The starting design was a helical minibinder of 91 residues, modelled against an acylphosphatase from Methanosarcinaceae. All structures and binding effects described here came from computational prediction rather than measurement.

Target sequence: MSENNDNACAEVYVSGRVQGVYFRGFTQKVATRLGLVGYARNLPDGRVKVIAQGKRSLISELLDNLRIGPEHSSVESIDVSWVNTSDEFTEFSIKR

Starting binder sequence: SARRLIARHGREAGYKTPREIFEFLRRQLIDLTEAAEEFKAKGHSPGEREEFDETRREIVALAKAFIEVYPDDPRVGELRRLLRELERALQ

The two are predicted to dock like this:
């Protein structure tokens, strides 16, 4: 079975002042507007993890927005891996 | 329990030493204090406040757990100072 553009998945790690500054909420709003599914989660090491699944060009647009971030954030770096996933998401959620 | 919270954090973050947990807490407390000061100066939305409060409660709980589990650690004094600074920023 061949993979199509509408089923891309990115595993993203965002470093900086990104916890407690609405980064997950911002990510959810942008991802939902773009029709992407997945989740955003604070990691115990201070990063935010994002899994975004959907059309590859729209995931790239999400990444551009994450680099800017919401007003009170300060993004220092973003690490992206394009992955294959069997997980099925129906929405973009915030995980605790 | 404080011991359970510290152990879970260490496992999830891959931290092996109290120093590693301390460094994480120090950075987060400083970041939260800076954010609290920005909220006082510029305002915030309800969503911004909710996410801030969730993270703040988690970090404060972990910092207090560190102090309870490692009361003689030489870095405890700095954690207490940072907690007071955050409390002051929230007023």
């Amino acid at each position: 079975m061949s993979e199509n553009n509408d089923n891309a998945c990115a595993e993203v790690y965002v470093s900086g002042r990104v916890q407690g500054v609405y980064f997950r909420g911002f990510t959810q709003k942008v991802a939902t507007r773009l029709g992407l599914v997945g989740y955003a989660r604070n990691l115990p090491d201070g990063r935010v993890k994002v899994i975004a699944q959907g059309k590859r060009s729209l995931i790239s647009e999400l990444l551009d927005n994450l680099r800017i971030g919401p007003e009170h954030s300060s993004v220092e770096s973003i690490d992206v891996s394009w992955v294959n996933t069997s997980d099925e998401f129906t929405e973009f959620s915030i995980k605790r | 329990s404080a011991r359970r919270l510290i152990a879970r954090h260490g496992r999830e973050a891959g931290y092996k030493t109290p120093r590693e947990i301390f460094e994480f807490l120090r950075r987060q407390l400083i970041d939260l204090t800076e954010a609290a000061e920005e909220f006082k100066a510029k305002g915030h939305s309800p969503g911004e406040r909710e996410e801030f409060d969730e993270t703040r409660r988690e970090i404060v709980a972990l910092a207090k757990a560190f102090i309870e589990v490692y009361p003689d650690d030489p870095r405890v004094g700095e954690l207490r100072r940072l907690l007071r600074e955050l409390e002051r920023a929230l007023q």

Three binder helices met the target. His9, Glu12 and Ala13 of helix 1 gathered around target Pro44, joined by Phe24 of helix 2. Further along helix 2, Arg27 paired with target Glu76; Asp31, Glu34 and Glu38 faced target Arg17; and Glu38 and Phe39 met target His72.

On helix 3, Glu48 lay against target Tyr22, and Thr55 against target Gln19 and Gly20. Binder Glu51 hydrogen-bonded to the target backbone from Tyr22 to Gly25 and formed a salt bridge with target Arg24, while binder Glu54 paired with target Arg24 and Arg96.

## Variant 1: D31N and E48D

The binder with D31N and E48D was predicted to underperform the starting design, which remained the working design. Neutral Asn31 still touched target Arg17, and the shorter Asp48 still touched target Tyr22, but binder Arg27 lost its salt bridge to target Glu76. Weaker charge pairing may have been responsible, though neither mutation was tested alone.

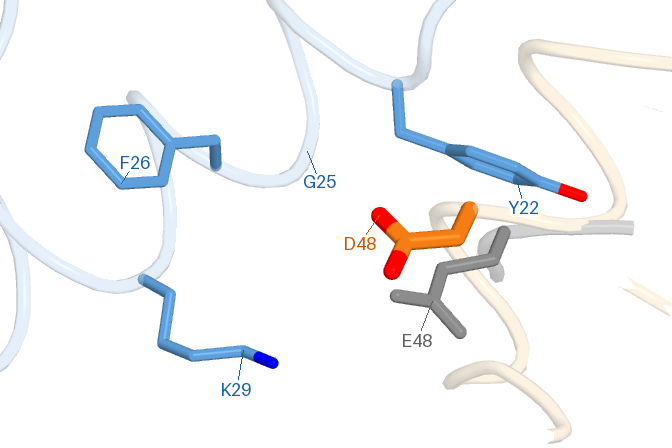
E48D near target Tyr22, Gly25, Phe26 and Lys29, with the old binder overlaid on the new pose (old side chain gray, new orange, target residues blue). These views use one predicted model apiece and draw its polar contacts as dashes; the text goes by what most predictions agree on, which may be fewer bonds.

## Variant 2: F24L and E48H

Next to the working design, the variant with F24L and E48H bound worse in the model. On helix 2, Phe24 had covered target Pro44 and Asp45, whereas Leu24 reached only Asp45. His48 stayed against target Tyr22, and binder Gln28 gained a hydrogen bond to target Gln19. Aromatic rings stack well on proline, so losing the ring may have hurt, as may removing the charge at position 48.

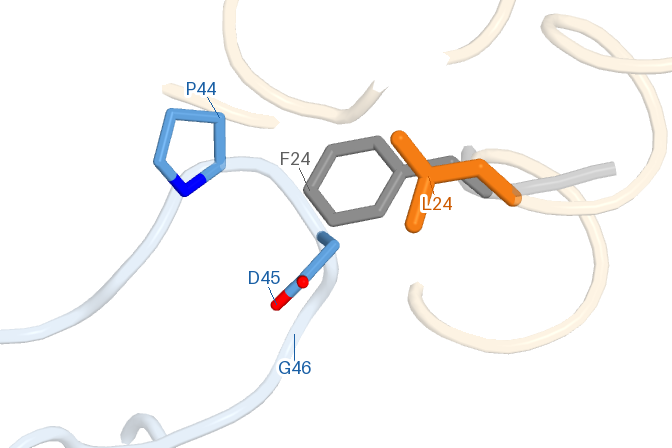
F24L beside target Pro44, Asp45 and Gly46.

## Variant 3: H9L

Had the binder taken on H9L, the expected result would have been weaker binding. His9 had rested on target Pro44, which leucine only grazed. A new salt bridge from binder Lys42 to target Glu71 did not compensate, suggesting that the histidine ring's fit mattered more than added hydrophobicity.

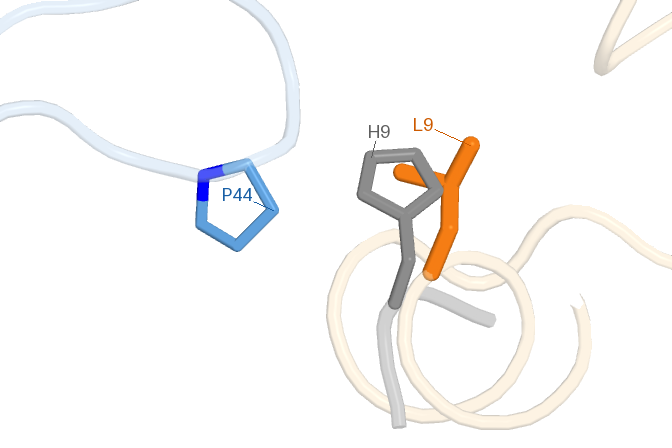
H9L beside target Pro44.

## Variant 4: R27Y and G43S

R27Y and G43S together strongly disfavored predicted binding. Tyrosine removed the positive charge that had paired with target Glu76, while serine replaced a loop glycine that had only brushed target His72. The variant could not be placed reliably on the target, so its contacts were unknown, but the missing charge was a likely suspect.

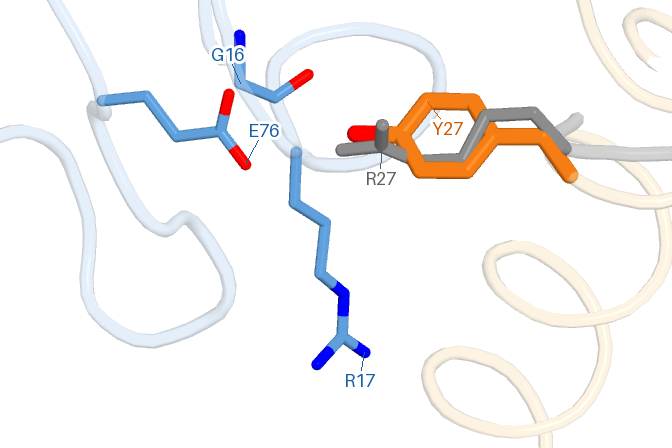
R27Y with target Gly16, Arg17 and Glu76.

## Variant 5: R27E

The binder with R27E fell far short of the working design in predicted binding. An acid replaced the arginine that had paired with target Glu76, and no dependable pose emerged. Because this mutation stood alone, it strengthened the inference that position 27 needed a positive partner for that glutamate.

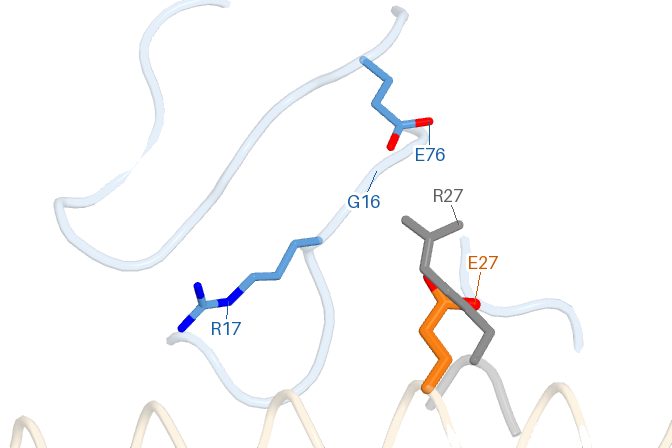
R27E with target Gly16, Arg17 and Glu76.

## Variant 6: A13M

Compared with the working design, the A13M variant was predicted to bind far worse. Ala13 on helix 1 had touched target Pro44, and methionine touched both Pro44 and Asp45. These contacts did not explain the loss, although a long, flexible side chain may have been awkward where a methyl group had fitted.

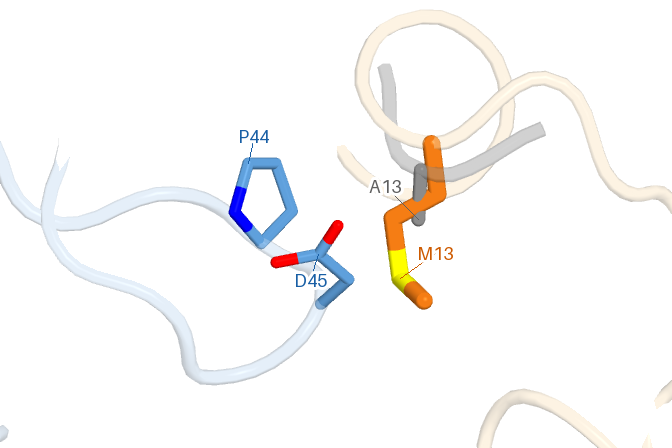
A13M beside target Pro44 and Asp45.

## Variant 7: E38K and F39R

Adopting E38K and F39R would have weakened binding, according to the model. Glu38 had formed a salt bridge with target Arg17 and a hydrogen bond with target His72; Lys38 lost both and brought a like charge near Arg17. Arg39 only skimmed target His72, against which Phe39 had packed. Repulsion, lost ring packing or both could have contributed.

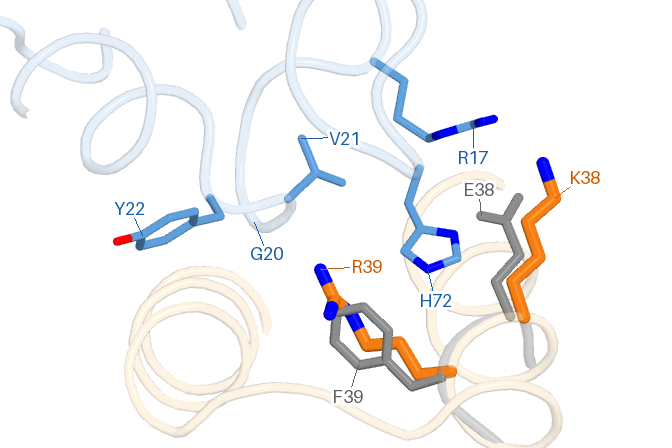
E38K and F39R with target Arg17, Gly20, Val21, Tyr22 and His72.

## Variant 8: E51P

E51P, in helix 3, heavily disfavored computed binding. Glu51 had held both the target backbone and the charge of target Arg24, and the proline variant had no trustworthy placement. Proline lacks a carboxylate and tends to disrupt helices, so it probably damaged both the contact and its support.

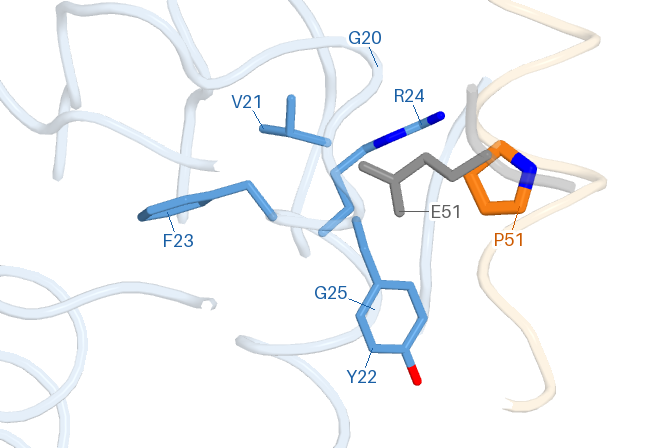
E51P with the target stretch from Gly20 to Gly25.

## Variant 9: E54F and T55Y

The binder with E54F and T55Y was predicted to underperform the working design by a wide margin. Phenylalanine could not reproduce the salt bridges from Glu54 to target Arg24 and Arg96, and tyrosine added bulk where Thr55 had met target Gln19 and Gly20. Either could have been costly, but the pose was too uncertain to interpret.

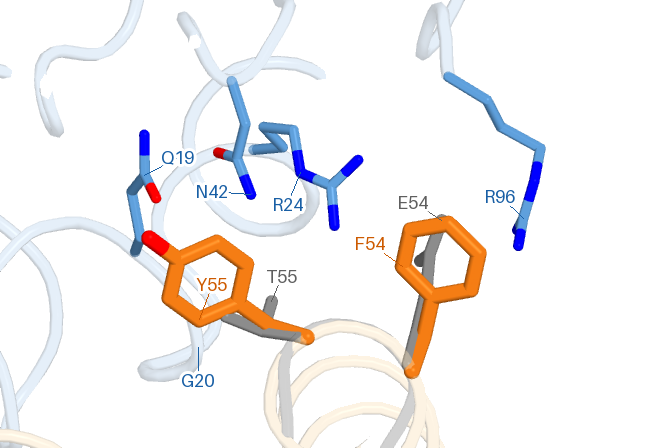
E54F and T55Y overlaid on the earlier pose, with target Gln19, Gly20, Arg24, Asn42 and Arg96.

## Variant 10: E51D

Next to the working design, the E51D variant bound better in the model. Aspartate kept the salt bridge to target Arg24, while its backbone hydrogen bonds shifted from the target's Tyr22–Gly25 stretch to Gly20, Val21 and Tyr22. Backbone NH groups in a loop can cradle an anion, and the shorter side chain perhaps seated its carboxylate there more neatly. E51D was carried forward into the working design.

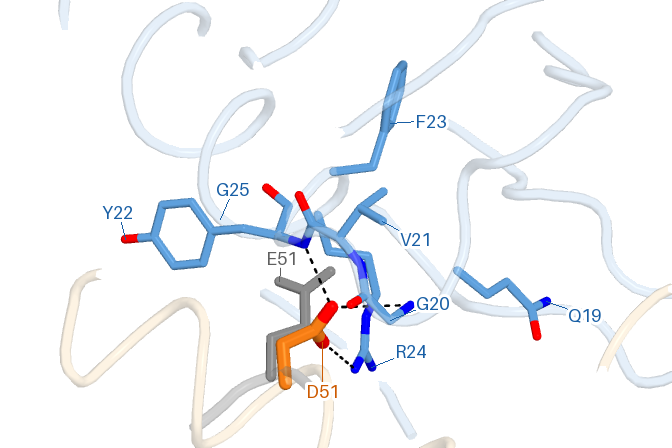
E51D with the target stretch from Gln19 to Gly25.

## Variant 11: E48K

Had the binder taken on E48K, a large loss of binding would have been expected. Lysine lay against target Tyr22 as glutamate had, and contacts were even gained elsewhere, so the contact pattern offered no explanation. One possibility was that a positive charge suited helix 3 poorly, since it faced a surface bearing target Arg24 and Arg96.

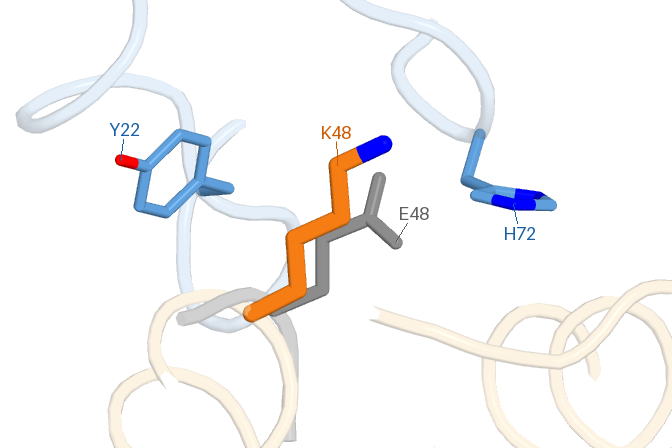
E48K with target Tyr22 and His72.

## Variant 12: T55V

T55V, on the binding face of helix 3, strongly disfavored predicted binding. In the working design, Thr55 touched target Gln19 and Gly20 and hydrogen-bonded to the Gly20 backbone. The valine variant found no convincing pose. Valine has nearly the shape of threonine, with a methyl replacing the hydroxyl, which pointed to that hydrogen bond as important.

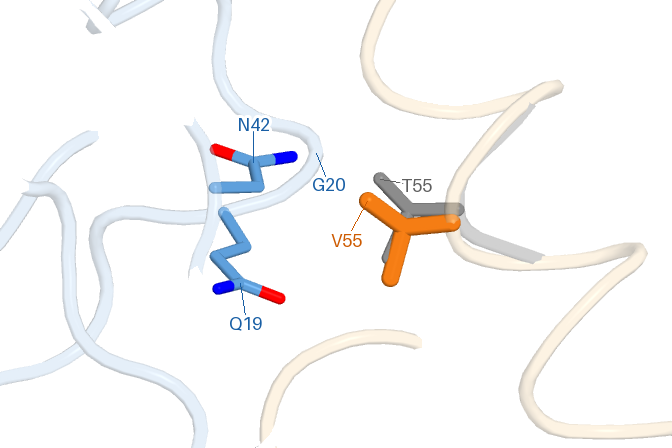
T55V overlaid on the earlier pose, with target Gln19, Gly20 and Asn42.

## Variant 13: D31Y and D51N

The binder with D31Y and D51N badly underperformed the working design in the predictions. Tyr31 kept contact with target Arg17, reached target Gly16 and hydrogen-bonded to target Glu76. Asn51 retained hydrogen bonds to the target backbone at Val21 and Tyr22 but not Gly20, and binder positions 51 and 54 both lost their salt bridges to target Arg24. Neutralizing position 51 was a plausible cause, though its effect could not be separated from that of Tyr31.

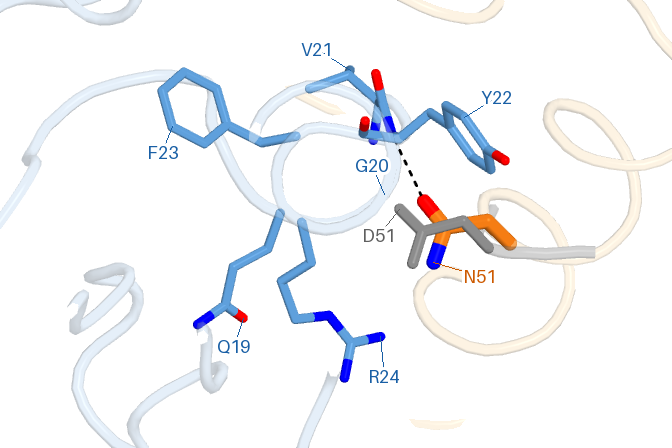
D51N with the target stretch from Gln19 to Arg24.

## Variant 14: Y15H and E38R

Beside the working design, the variant with Y15H and E38R was predicted to bind about equally well, and it was not kept. Loop position 15 lost a marginal contact with target Asp45. Arg38 exchanged a salt bridge with target Arg17 for a like-charge encounter, yet hydrogen-bonded to target His72 and lay against it. This suggested that the salt bridge from position 38 was dispensable.

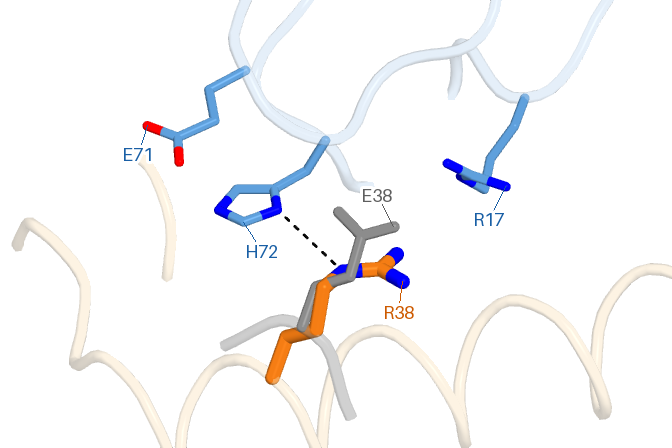
E38R with target Arg17, Glu71 and His72.

## Variant 15: D51M

Taking on D51M would have brought a large loss of computed binding. Asp51 had engaged the target's Gly20–Tyr22 backbone and Arg24, whereas the methionine variant could not be positioned with confidence. A longer, nonpolar side chain presumably had little to offer a site lined with hydrogen-bond donors and positive charge.

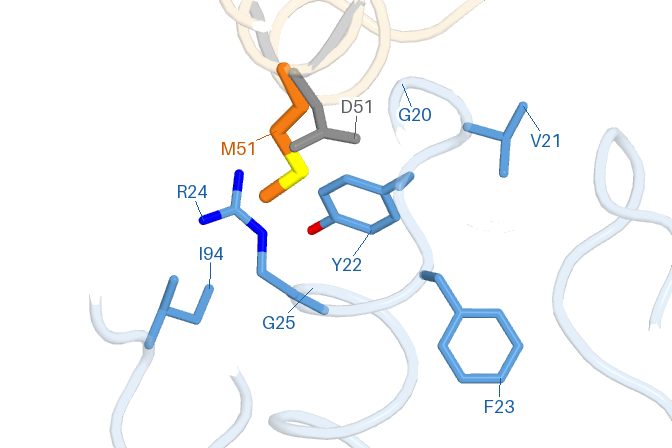
D51M overlaid on the earlier pose, with target Gly20 to Gly25 and Ile94.

## Variant 16: F39Y

F39Y, in helix 2, favored predicted binding. Tyrosine preserved the ring contact with target His72, and binder Glu38 now also leaned on that histidine. Binder Lys42 paired with target Glu71, while binder Asp51 lost its hydrogen bond to target Gly20. A closer fit around His72 may have helped, but the same added contacts had appeared with E48K, so they were no full explanation. F39Y joined E51D in the working design.

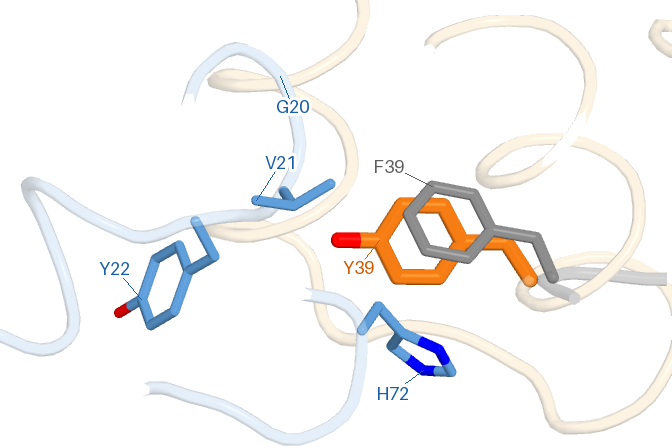
F39Y with target Gly20, Val21, Tyr22 and His72.

## Variant 17: D51H

The binder with D51H was modelled to lag far behind the working design. Aspartate had hydrogen-bonded to the backbone of target Val21 and Tyr22 and paired with target Arg24; with histidine, the binding arrangement was unresolved. A bulkier, mostly neutral ring was probably a poor substitute for a compact anion.

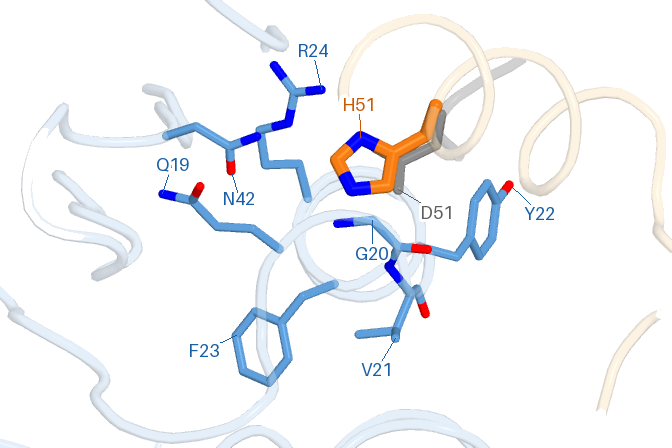
D51H overlaid on the earlier pose, with target Gln19 to Arg24 and Asn42.

## Variant 18: F52Y

Next to the working design, the F52Y variant bound about equally well in the model, and it was not retained. Both rings at this helix 3 position made only glancing contact with target Gly20, so the added hydroxyl apparently had little to act on.

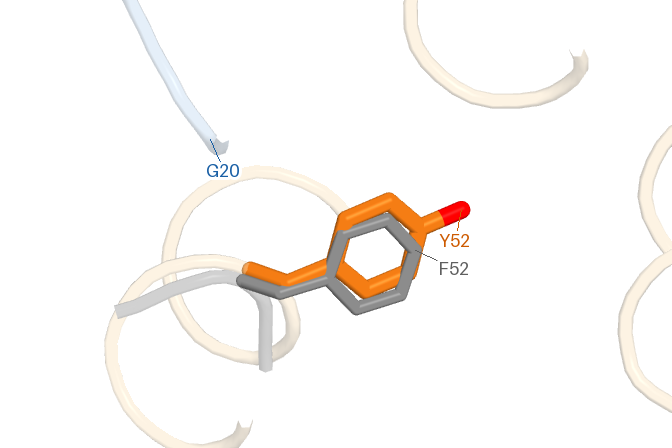
F52Y near target Gly20.

## Variant 19: Q28R and E34F

When the binder took on Q28R and E34F, the predicted result was an improvement in binding. On helix 2, Gln28 had scarcely reached target Gln19 and Gly46, whereas the longer Arg28 settled against Gly46. Phe34 lay against target Arg17, which lost its salt bridges to binder positions 34 and 38. An aromatic face can interact favorably with arginine and may have compensated, but neither mutation could be credited alone. Both were carried forward.

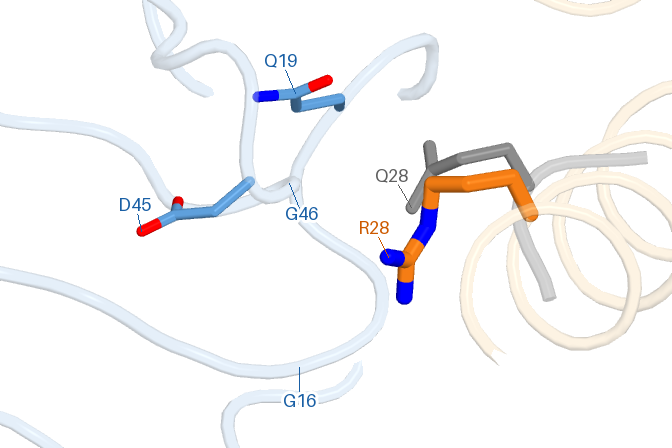
Q28R with target Gly16, Gln19, Asp45 and Gly46.

## The resulting design and the target's preferences

The best design combined Q28R, E34F, F39Y and E51D. It had a confidently modelled interface and was predicted to bind far better than the start.

Final binder sequence: SARRLIARHGREAGYKTPREIFEFLRRRLIDLTFAAEEYKAKGHSPGEREDFDETRREIVALAKAFIEVYPDDPRVGELRRLLRELERALQ

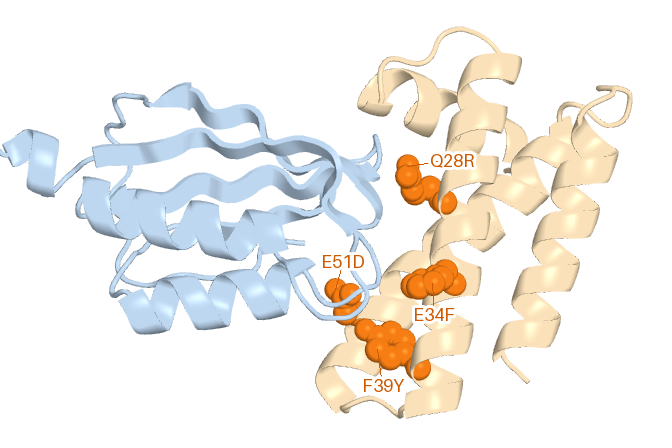
The whole final complex, with the target pale blue, the binder pale orange and side chains that differ from the start as orange spheres.

On helix 3, the predictions favored precise polar contacts: an acid at position 51, preferably aspartate, for the target's Gly20–Tyr22 backbone and Arg24, and threonine at 55 for target Gly20. They also supported keeping Glu48 beside target Tyr22 and Glu54 opposite target Arg24 and Arg96, although position 54 was never changed alone.

On helix 2, they favored arginine at 27 opposite target Glu76, tyrosine at 39 against target His72, and Arg28 with Phe34 as a pair, facing target Gly46 and Arg17 respectively. Around target Pro44, they preferred histidine at binder position 9, a small alanine at 13 and, less certainly, phenylalanine at 24.

The changes to avoid, by these predictions, were reversing the charge at 27 or 48, removing the acid at 51 or the hydroxyl at 55, and adding bulk at 13. Extra contacts alone were a poor guide to better predicted binding.